Client: An arginine set in a proline-rich loop marks this site on a CENP-V/GFA domain-containing protein from Penicillium.

The target sequence is: MGMKARCQCAKIEFETSTDKPLGLYVCHCTECQHQSASAHGITAIFPYFDLPSSAADLVGVWTRPTLKGRVMECVFCKNCGVRLFHRFQDSMPAPGEKPGPTATTNVKGGCLVGLDKEMMRSAVHVWTQHAIVDIPEGVESYATEPPRPTQAQSKS

The starting design, a 93-residue helical minibinder, is: SMLAYLAGVIDDLDRRMRRELRKLEVAAKKSAKGRENLALMQDFYRAFQEKAQALLAAAENATDPKEKAAAKKKLGNYLDNVDNMILIIIRRQ

Here is the predicted structure of the unmutated complex.
């Protein structure tokens, strides 16, 4: 069973693939500030899932490049405008194919009904160099992003 | 060459995941959380071995320059995603 989620107007209600995200992030980058119209974005990473087919006419999809040149699908409610989740286009399964374990649906945290303070205390804060609010003491945080496993060595 | 570099990244990621699997095997003996993370990394590693090789072969075998460039980009994007997933999984500890 997954976490319950919905847009603001509740025309779109859904359940996530698992009852806890694989990871939870508070992103302070300027893109997340613009996307959320707020101080930061909250992203809860789940194993890939899609909305039921009955929701297809209720959502809009905006595609955009990321800073690393990938294409991100940004899914939102057409009625109330709320951003629901993001997915990298290149990681989505082909029709009829099962999603691989690297495929994720990155849910915008404000849509999650069960997101609470305990979960938020475990969230990793990223891009804090652009933060417009104080970063809580004791949370794991990074000025940009955590070091990558493959980029621990210097490479141009 | 770009393909040589990407093959090197595959090797680096493979070594990292094998190391993390060894750590998770120990953790799995100590807790249910460790068993969960081991199973997650095992499934991830198996999928990576298959898909990384398929994408590398596609990039190596493409003859049209545009198709070859696209295949290299697809492989690079996949390896970046793998890199992120490793980070996510190891931080669950």
């Amino acid at each position: 069973m997954g976490m319950k989620a919905r847009c603001q107007c509740a025309k779109i209600e859904f359940e996530t693939s698992t009852d806890k995200p694989l990871g939870l992030y508070v992103c302070h980058c300027t893109e997340c500030q613009h996307q959320s119209a707020s101080a930061h974005g909250i992203t809860a990473i789940f194993p890939y899932f899609d909305l039921p087919s009955s929701a297809a006419d209720l959502v809009g999809v905006w595609t955009r490049p990321t800073l690393k040149g990938r294409v991100m699908e940004c899914v939102f409610c057409k009625n109330c405008g709320v951003r629901l989740f993001h997915r990298f286009q290149d990681s989505m399964p082909a029709p009829g194919e099962k999603p691989g374990p690297t495929a994720t649906t990155n849910v915008k945290g404000g849509c999650l009904v069960g997101l609470d303070k305990e979960m938020m205390r475990s969230a990793v804060h990223v891009w804090t160099q652009h933060a417009i609010v104080d970063i809580p003491e004791g949370v794991e945080s990074y000025a940009t992003e955590p070091p990558r496993p493959t980029q621990a060595q210097s490479k141009s | 060459s770009m393909l040589a570099y990407l093959a090197g990244v595959i090797d680096d990621l493979d070594r990292r995941m094998r190391r993390e699997l060894r750590k998770l095997e120990v953790a799995a003996k100590k807790s249910a959380k460790g068993r969960e993370n081991l199973a997650l990394m095992q499934d991830f590693y198996r999928a990576f071995q298959e898909k990384a090789q398929a994408l590398l072969a596609a990039a190596e075998n493409a003859t049209d320059p545009k198709e070859k460039a696209a295949a290299k980009k697809k492989l690079g994007n996949y390896l970046d995603n793998v890199d992120n997933m490793i980070l996510i999984i190891i931080r669950r500890q």

How do the two meet?

Consultant: That arginine is the target's R148. Binder helix 3 lies against it and also reaches target residues K68, R70, L22 and Y142. Helix 1 meets the target's P149 and T150, and helix 2 its P101. All structures and binding effects here are computational predictions, with no experimental measurement behind them.

Client: Binder A47 rests on target P101, while binder D83 lies against the R148 loop and hydrogen-bonds to its T150. If we introduce A47K and D83V, should we expect improvement?

Consultant: No, expect a decline. The variant has no reliable predicted pose. Valine cannot keep the aspartate's hydrogen bonds, which may matter, but either change could be responsible.

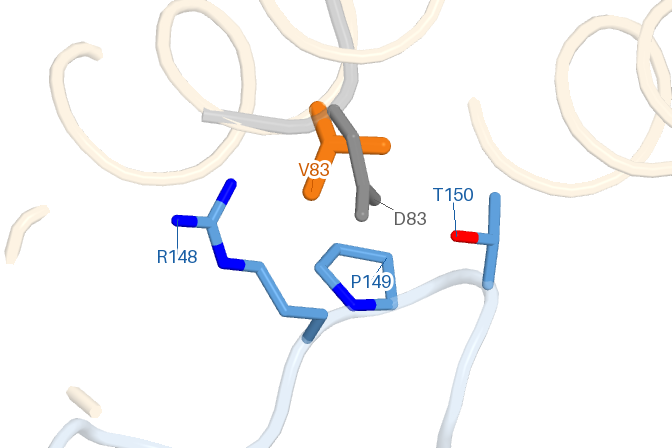
D83V, laid onto the parent's pose, is shown near target R148, P149 and T150, with the old side chain gray, the new one orange and target residues blue. Each close-up shows one of several predicted models, with close polar atoms joined by dashes; the text counts only contacts that most of the models share.

Client: In helix 2, L40 only grazes target L22. What's the verdict on L40I?

Consultant: Unfavorable: much weaker predicted binding, with no dependable placement. So slight a contact doesn't explain the loss; perhaps branching next to the backbone disturbs the binder's helical packing.

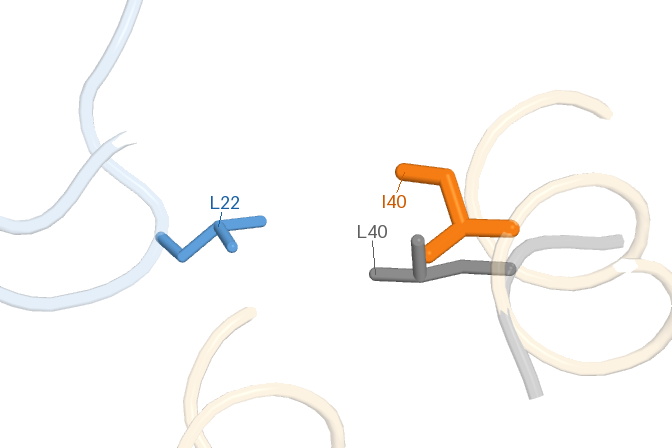
L40I is shown beside target L22.

Client: In helix 3, K73 hydrogen-bonds to the target's G69 backbone, and I88 nestles against target L22, Y25 and I45. Is binding impaired by K73L with I88V?

Consultant: Yes, it's predicted to be impaired, and the pose is uncertain. Leucine cannot make that hydrogen bond and valine fills less space, so either could contribute.

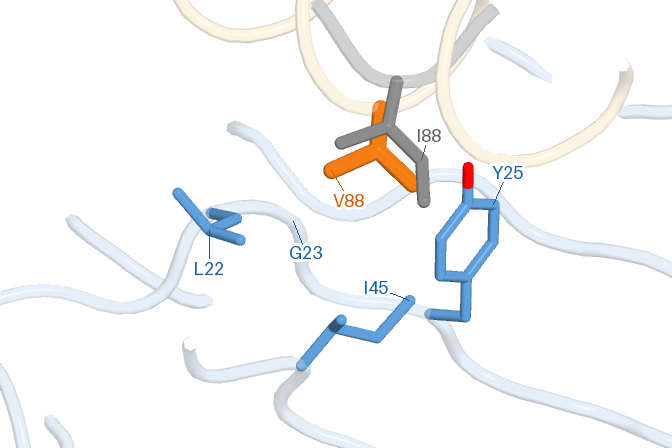
I88V is shown with target L22, G23, Y25 and I45.

Client: R91, late in helix 3, forms a salt bridge with target E140 and a hydrogen bond with target Y142. Would the R91F variant bind less well than the parent sequence?

Consultant: Yes, far less well in the prediction, and no clear pose emerges. Phenylalanine gives up both polar interactions, and its rigid ring may fit too poorly to compensate.

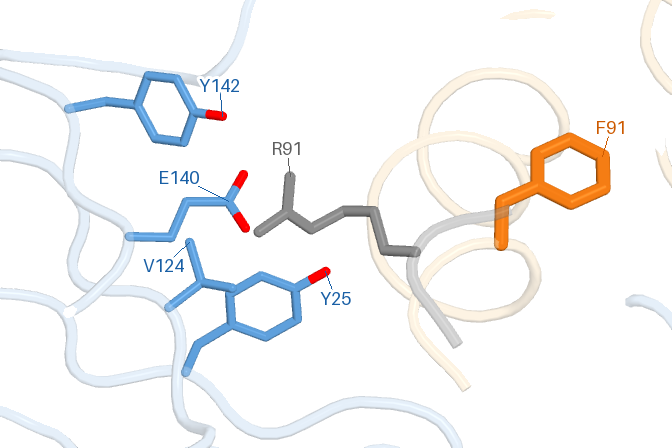
R91F is shown with target Y25, V124, E140 and Y142.

Client: V82 in helix 3 scarcely reaches target T102. Should we expect V82K to improve the binder?

Consultant: No, expect a steep decline. Without a trustworthy pose the cause is unclear, though a long, charged side chain might disrupt the binder's own packing.

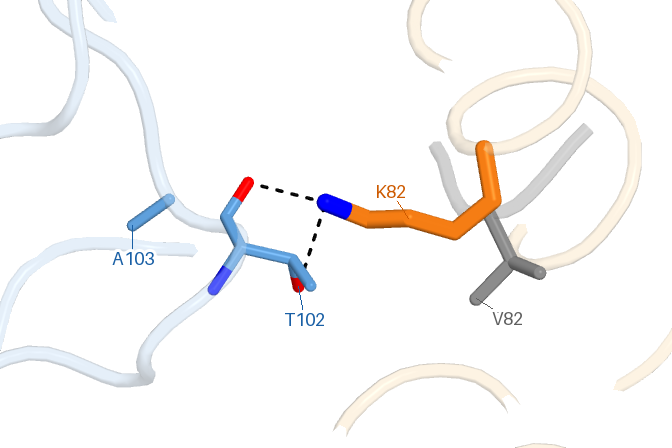
V82K is shown near target T102 and A103.

Client: Its neighbor N81 hydrogen-bonds to the target's T102 backbone. What's the verdict on N81D?

Consultant: Favorable: stronger predicted binding, so this becomes the parent sequence. D81 forms a salt bridge with target R70, which apparently outweighs the like charge of target D90 nearby. Binder L40 and M85 also settle against target L22.

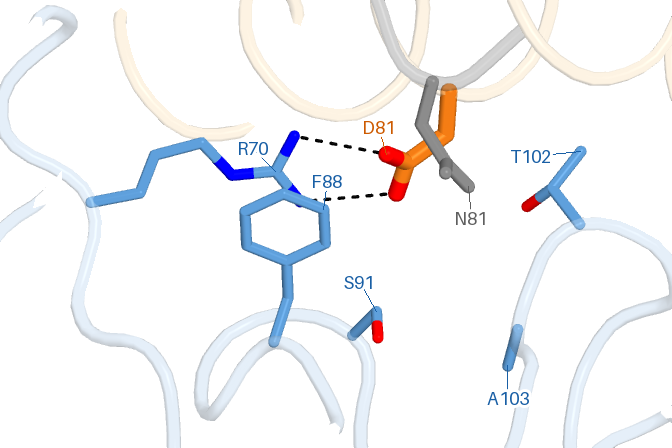
N81D is shown with target R70, F88 and T102.

Client: In helix 3, N77 touches target R70 and hydrogen-bonds to target D90, while D80 pairs with target K68. Is binding impaired by N77R with D80E?

Consultant: Yes, severely, according to the prediction, which leaves the pose unresolved. Arginine may repel target R70, and the longer glutamate may misplace the salt bridge; their effects can't be separated.

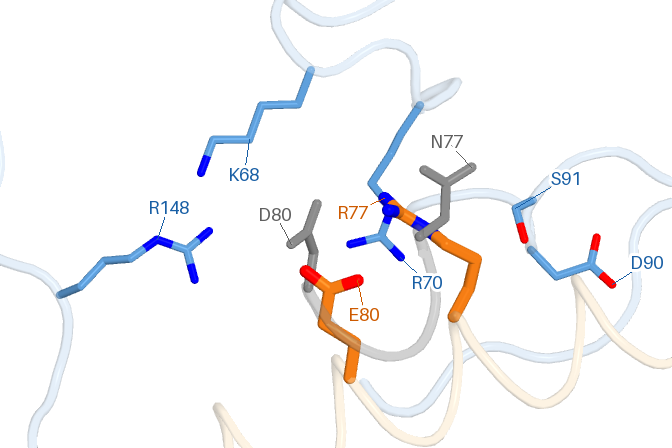
N77R and D80E are shown with target K68, R70, D90 and R148.

Client: R16 in helix 1 leans on target P149. Would the R16V variant bind less well?

Consultant: No, it's expected to bind better, and it carries forward. V16 still touches P149, and a compact nonpolar group plausibly suits the proline ring better than a flexible, charged one. Binder K73 regains its bond to target G69, while binder D83 loses its packing against target T150.

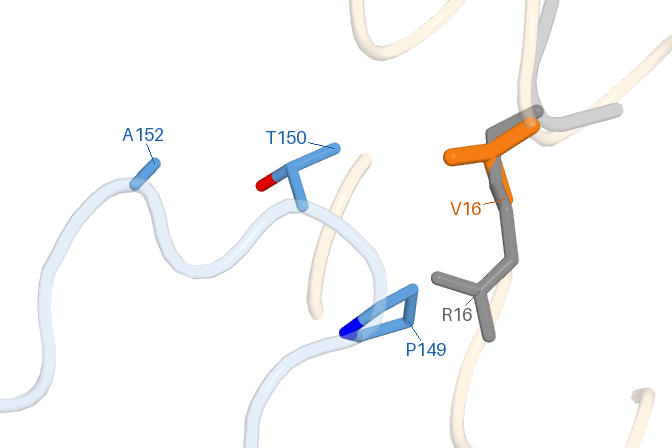
R16V is shown with target P149, T150 and A152.

Client: Binder D81 pairs with target R70, and binder L87 covers target P146 and P149. If we introduce D81P and L87D, should we expect improvement?

Consultant: No, expect a large decline. P81 touches target T102 but has no salt bridge, and D87 keeps only P149. Proline may distort helix 3, and aspartate probably suits nonpolar rings poorly. Neither change is isolated here.

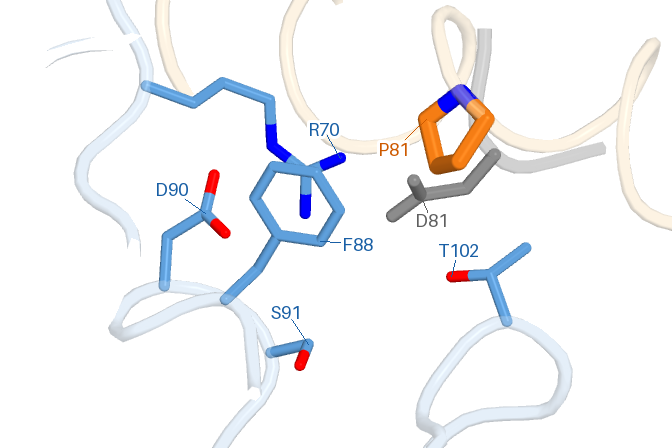
D81P is shown with target R70, D90 and T102.

Client: R92, at the end of helix 3, just brushes target P21 and L22. What's the verdict on R92L?

Consultant: Unfavorable: weaker computed binding. Leucine settles against L22, while binder K73 loses its bond to target G69. The local contacts don't explain the decline.

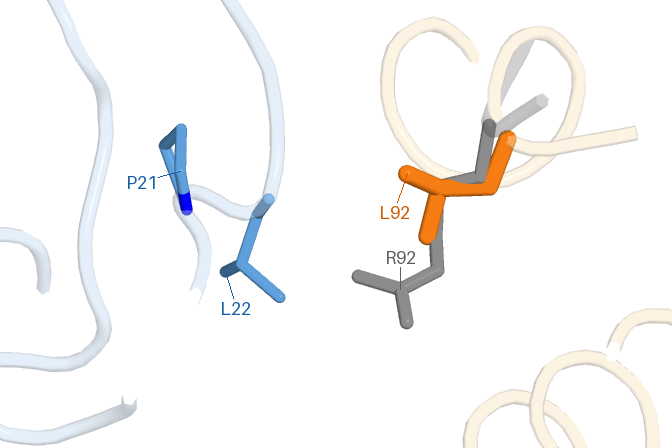
R92L is shown beside target P21 and L22.

Client: Binder V16 touches target P149, and K33 in helix 2 has no lasting target contact. Is binding impaired by V16I with K33Q?

Consultant: Not at all; it's predicted to be enhanced, and both changes join the parent sequence. I16 reaches target P149, T150 and Q153. Q33 hydrogen-bonds to target K20, which also gains a salt bridge with binder E36. Broader packing and removal of a positive charge near K20 could each help.

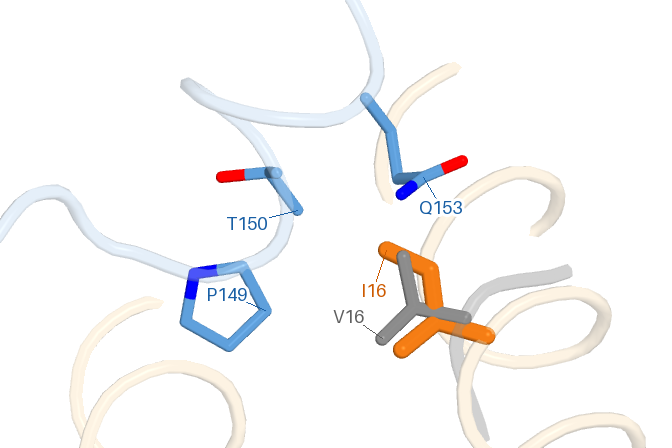
V16I is shown with target P149, T150 and Q153.

Client: F44 in helix 2 rests on target P101. Binder R92 now hydrogen-bonds to the target's P21 and L22 backbone, close to its positive K20. Would a variant with F44D and R92V bind less well?

Consultant: Yes, it's expected to bind far less well. D44 still meets P101, V92 hardly reaches L22, and the hydrogen bond and salt bridge to K20 disappear. Placing a charge against proline and losing the backbone bonds are both plausible costs.

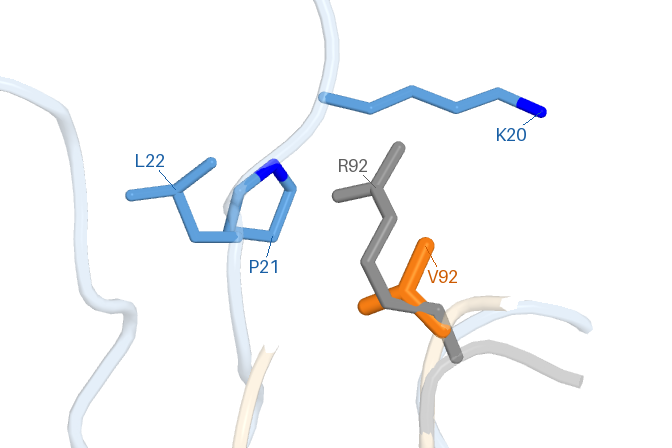
R92V is shown with target K20, P21 and L22.

Client: N84 in helix 3 lies against target R148. Should we expect N84Q to improve things?

Consultant: No, expect no meaningful change. Glutamine keeps the contact and adds a hydrogen bond to R148, which may merely replace one to water. The parent sequence stays.

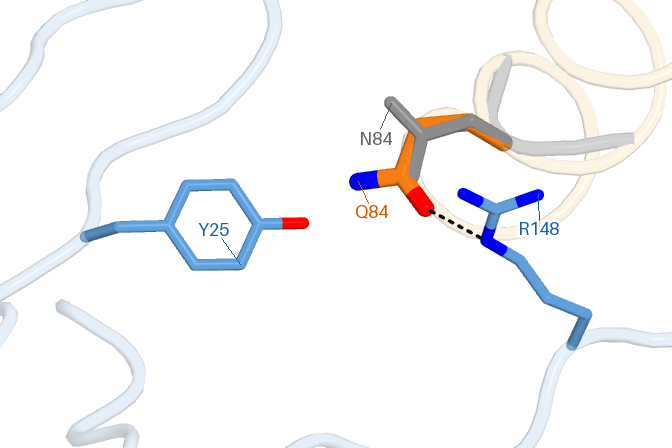
N84Q is shown with target Y25 and R148.

Client: With binder N84 still against target R148, and binder R91 bonded to target E140 and Y142, what's the verdict on N84F with R91L?

Consultant: Favorable: stronger modelled binding, and both carry forward. F84 lies against R148, and L91 against target Y25 and Y142, though the E140 salt bridge goes, as does binder Q33's bond to target K20. An aromatic ring can suit arginine's flat end, and leucine may fit the tyrosines where phenylalanine could not. Neither change can take sole credit.

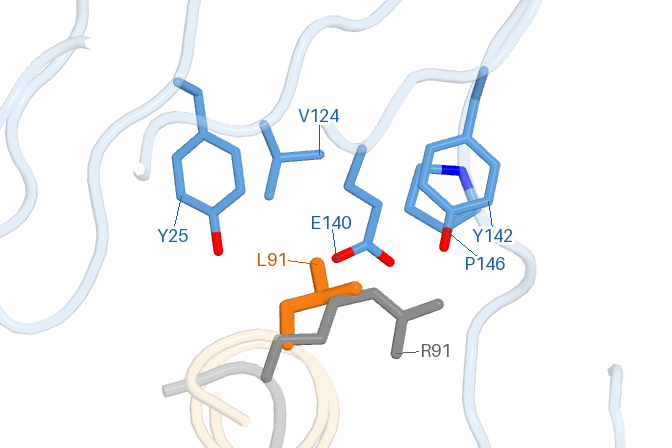
R91L is shown with target Y25, E140 and Y142.

Client: Binder L40 now sits against target L22. Is binding impaired by L40Y?

Consultant: Yes, the predicted impairment is large. Tyrosine still touches L22, but contacts shift elsewhere, and binder L91 loses target Y142. Together with L40I, this suggests that leucine's particular shape matters here.

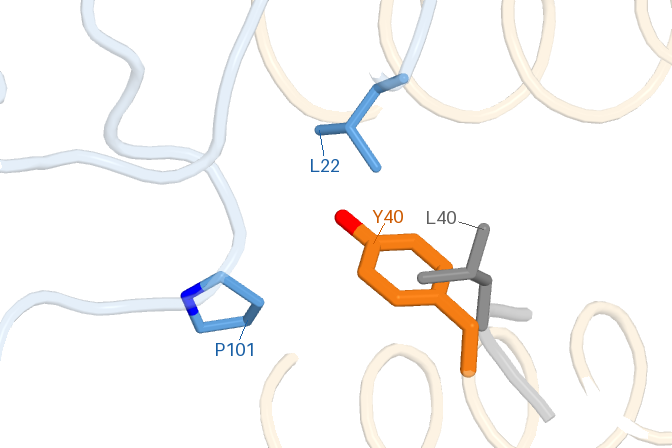
L40Y is shown with target L22 and P101.

Client: D12 in helix 1 only skims target Q153. Would the D12L variant bind less well?

Consultant: No, about as well, by prediction. Leucine meets target T150 and Q153, and binder R19 hydrogen-bonds to Q153. These contacts may be too peripheral to add much, and the change isn't kept.

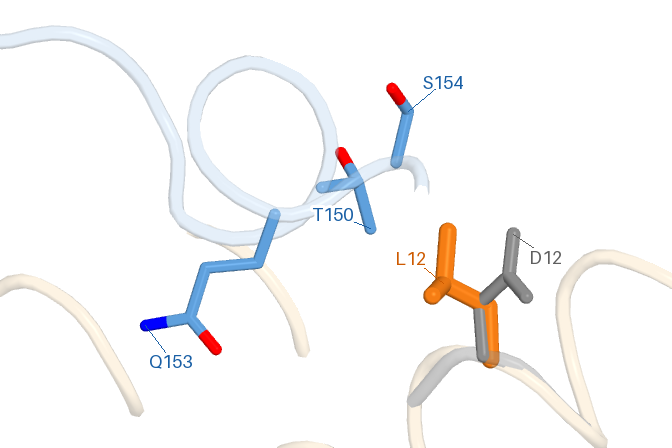
D12L is shown with target T150, Q153 and S154.

Client: So binder D12 still skims Q153, while binder R92 hydrogen-bonds to the target's L22 backbone. If we introduce D12R and R92E, should we expect improvement?

Consultant: No, expect a decline. R12 only grazes target T150, and E92 target L22 and G23. The salt bridge to target K20 and some packing also go. Glutamate cannot donate arginine's hydrogen bond, a possible cause, though D12R may contribute.

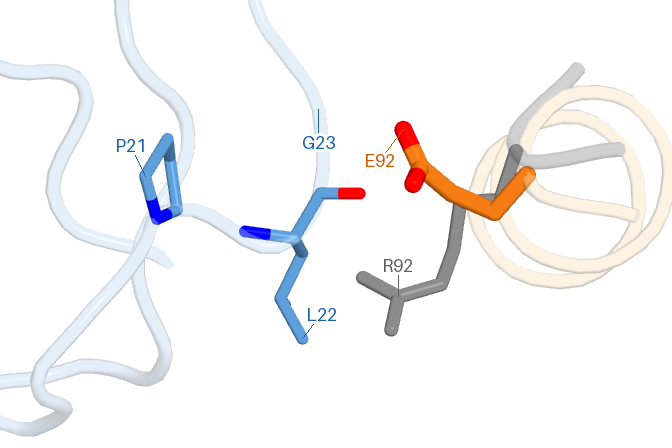
R92E is shown with target P21, L22 and G23.

Client: Binder K73 and R92 hydrogen-bond to the target backbone at G69 and L22, respectively. What's the verdict on K73N with R92Y?

Consultant: Unfavorable: much weaker predicted binding. N73 makes no stable contact. Y92 spreads over target L22, G23, L24 and S122, hydrogen-bonding to the last, but binder L91 leaves both target tyrosines and binder L40 leaves L22. Asparagine may be too short, and the new ring may gain its contacts at its neighbors' expense.

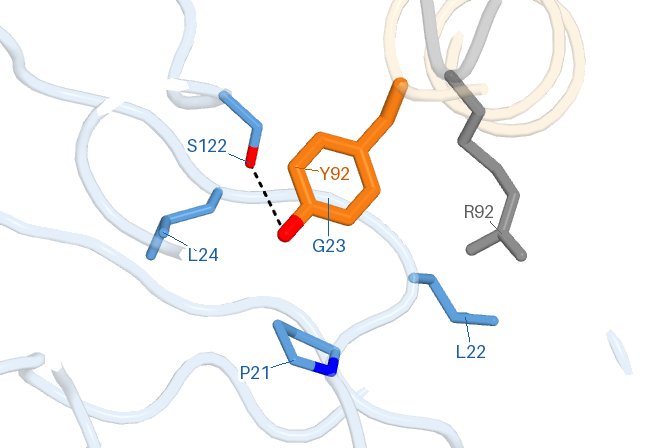
R92Y is shown with target L22, G23, L24 and S122.

Client: Which design comes out best overall?

Consultant: The one carrying R16I, K33Q, N81D, N84F and R91L relative to the start, which it far outranks in predicted binding.

Its sequence is: SMLAYLAGVIDDLDRIMRRELRKLEVAAKKSAQGRENLALMQDFYRAFQEKAQALLAAAENATDPKEKAAAKKKLGNYLDDVDFMILIIILRQ

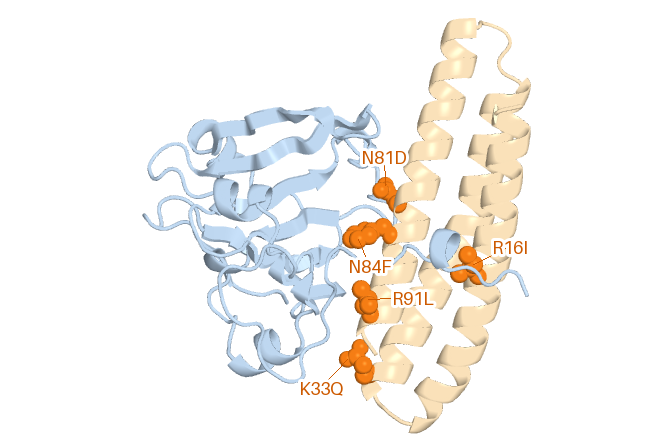
The final complex is shown with the target pale blue, the binder pale orange and side chains that differ from the start as orange spheres.

Client: What does this target want from a binder?

Consultant: The predictions favor a main helix with an acidic stretch followed by a nonpolar one. Binder D80 and D81 pair with target K68 and R70, and binder D83 hydrogen-bonds to target T150. The binder's F84 then meets target R148, its L87 the target's P146 and P149, its I88 the target's L22 and I45, and its L91 the target's Y25 and Y142. F84 and L91 are supported only as a pair.

Around that helix, they favor a branched nonpolar residue at binder position 16 against target P149, and leucine at 40 against target L22. The best design also keeps F44 and A47 on target P101, and the long hydrogen-bond donors K73 and R92 on the target backbone.

They disfavor isoleucine or tyrosine at binder position 40, lysine at 82, phenylalanine at 91 and leucine at 92. Paired changes also caution against other replacements at 92, proline within helix 3, acids against the target's prolines and positive charge near its R70. Extra contacts alone don't ensure better predicted binding, especially when existing ones are lost.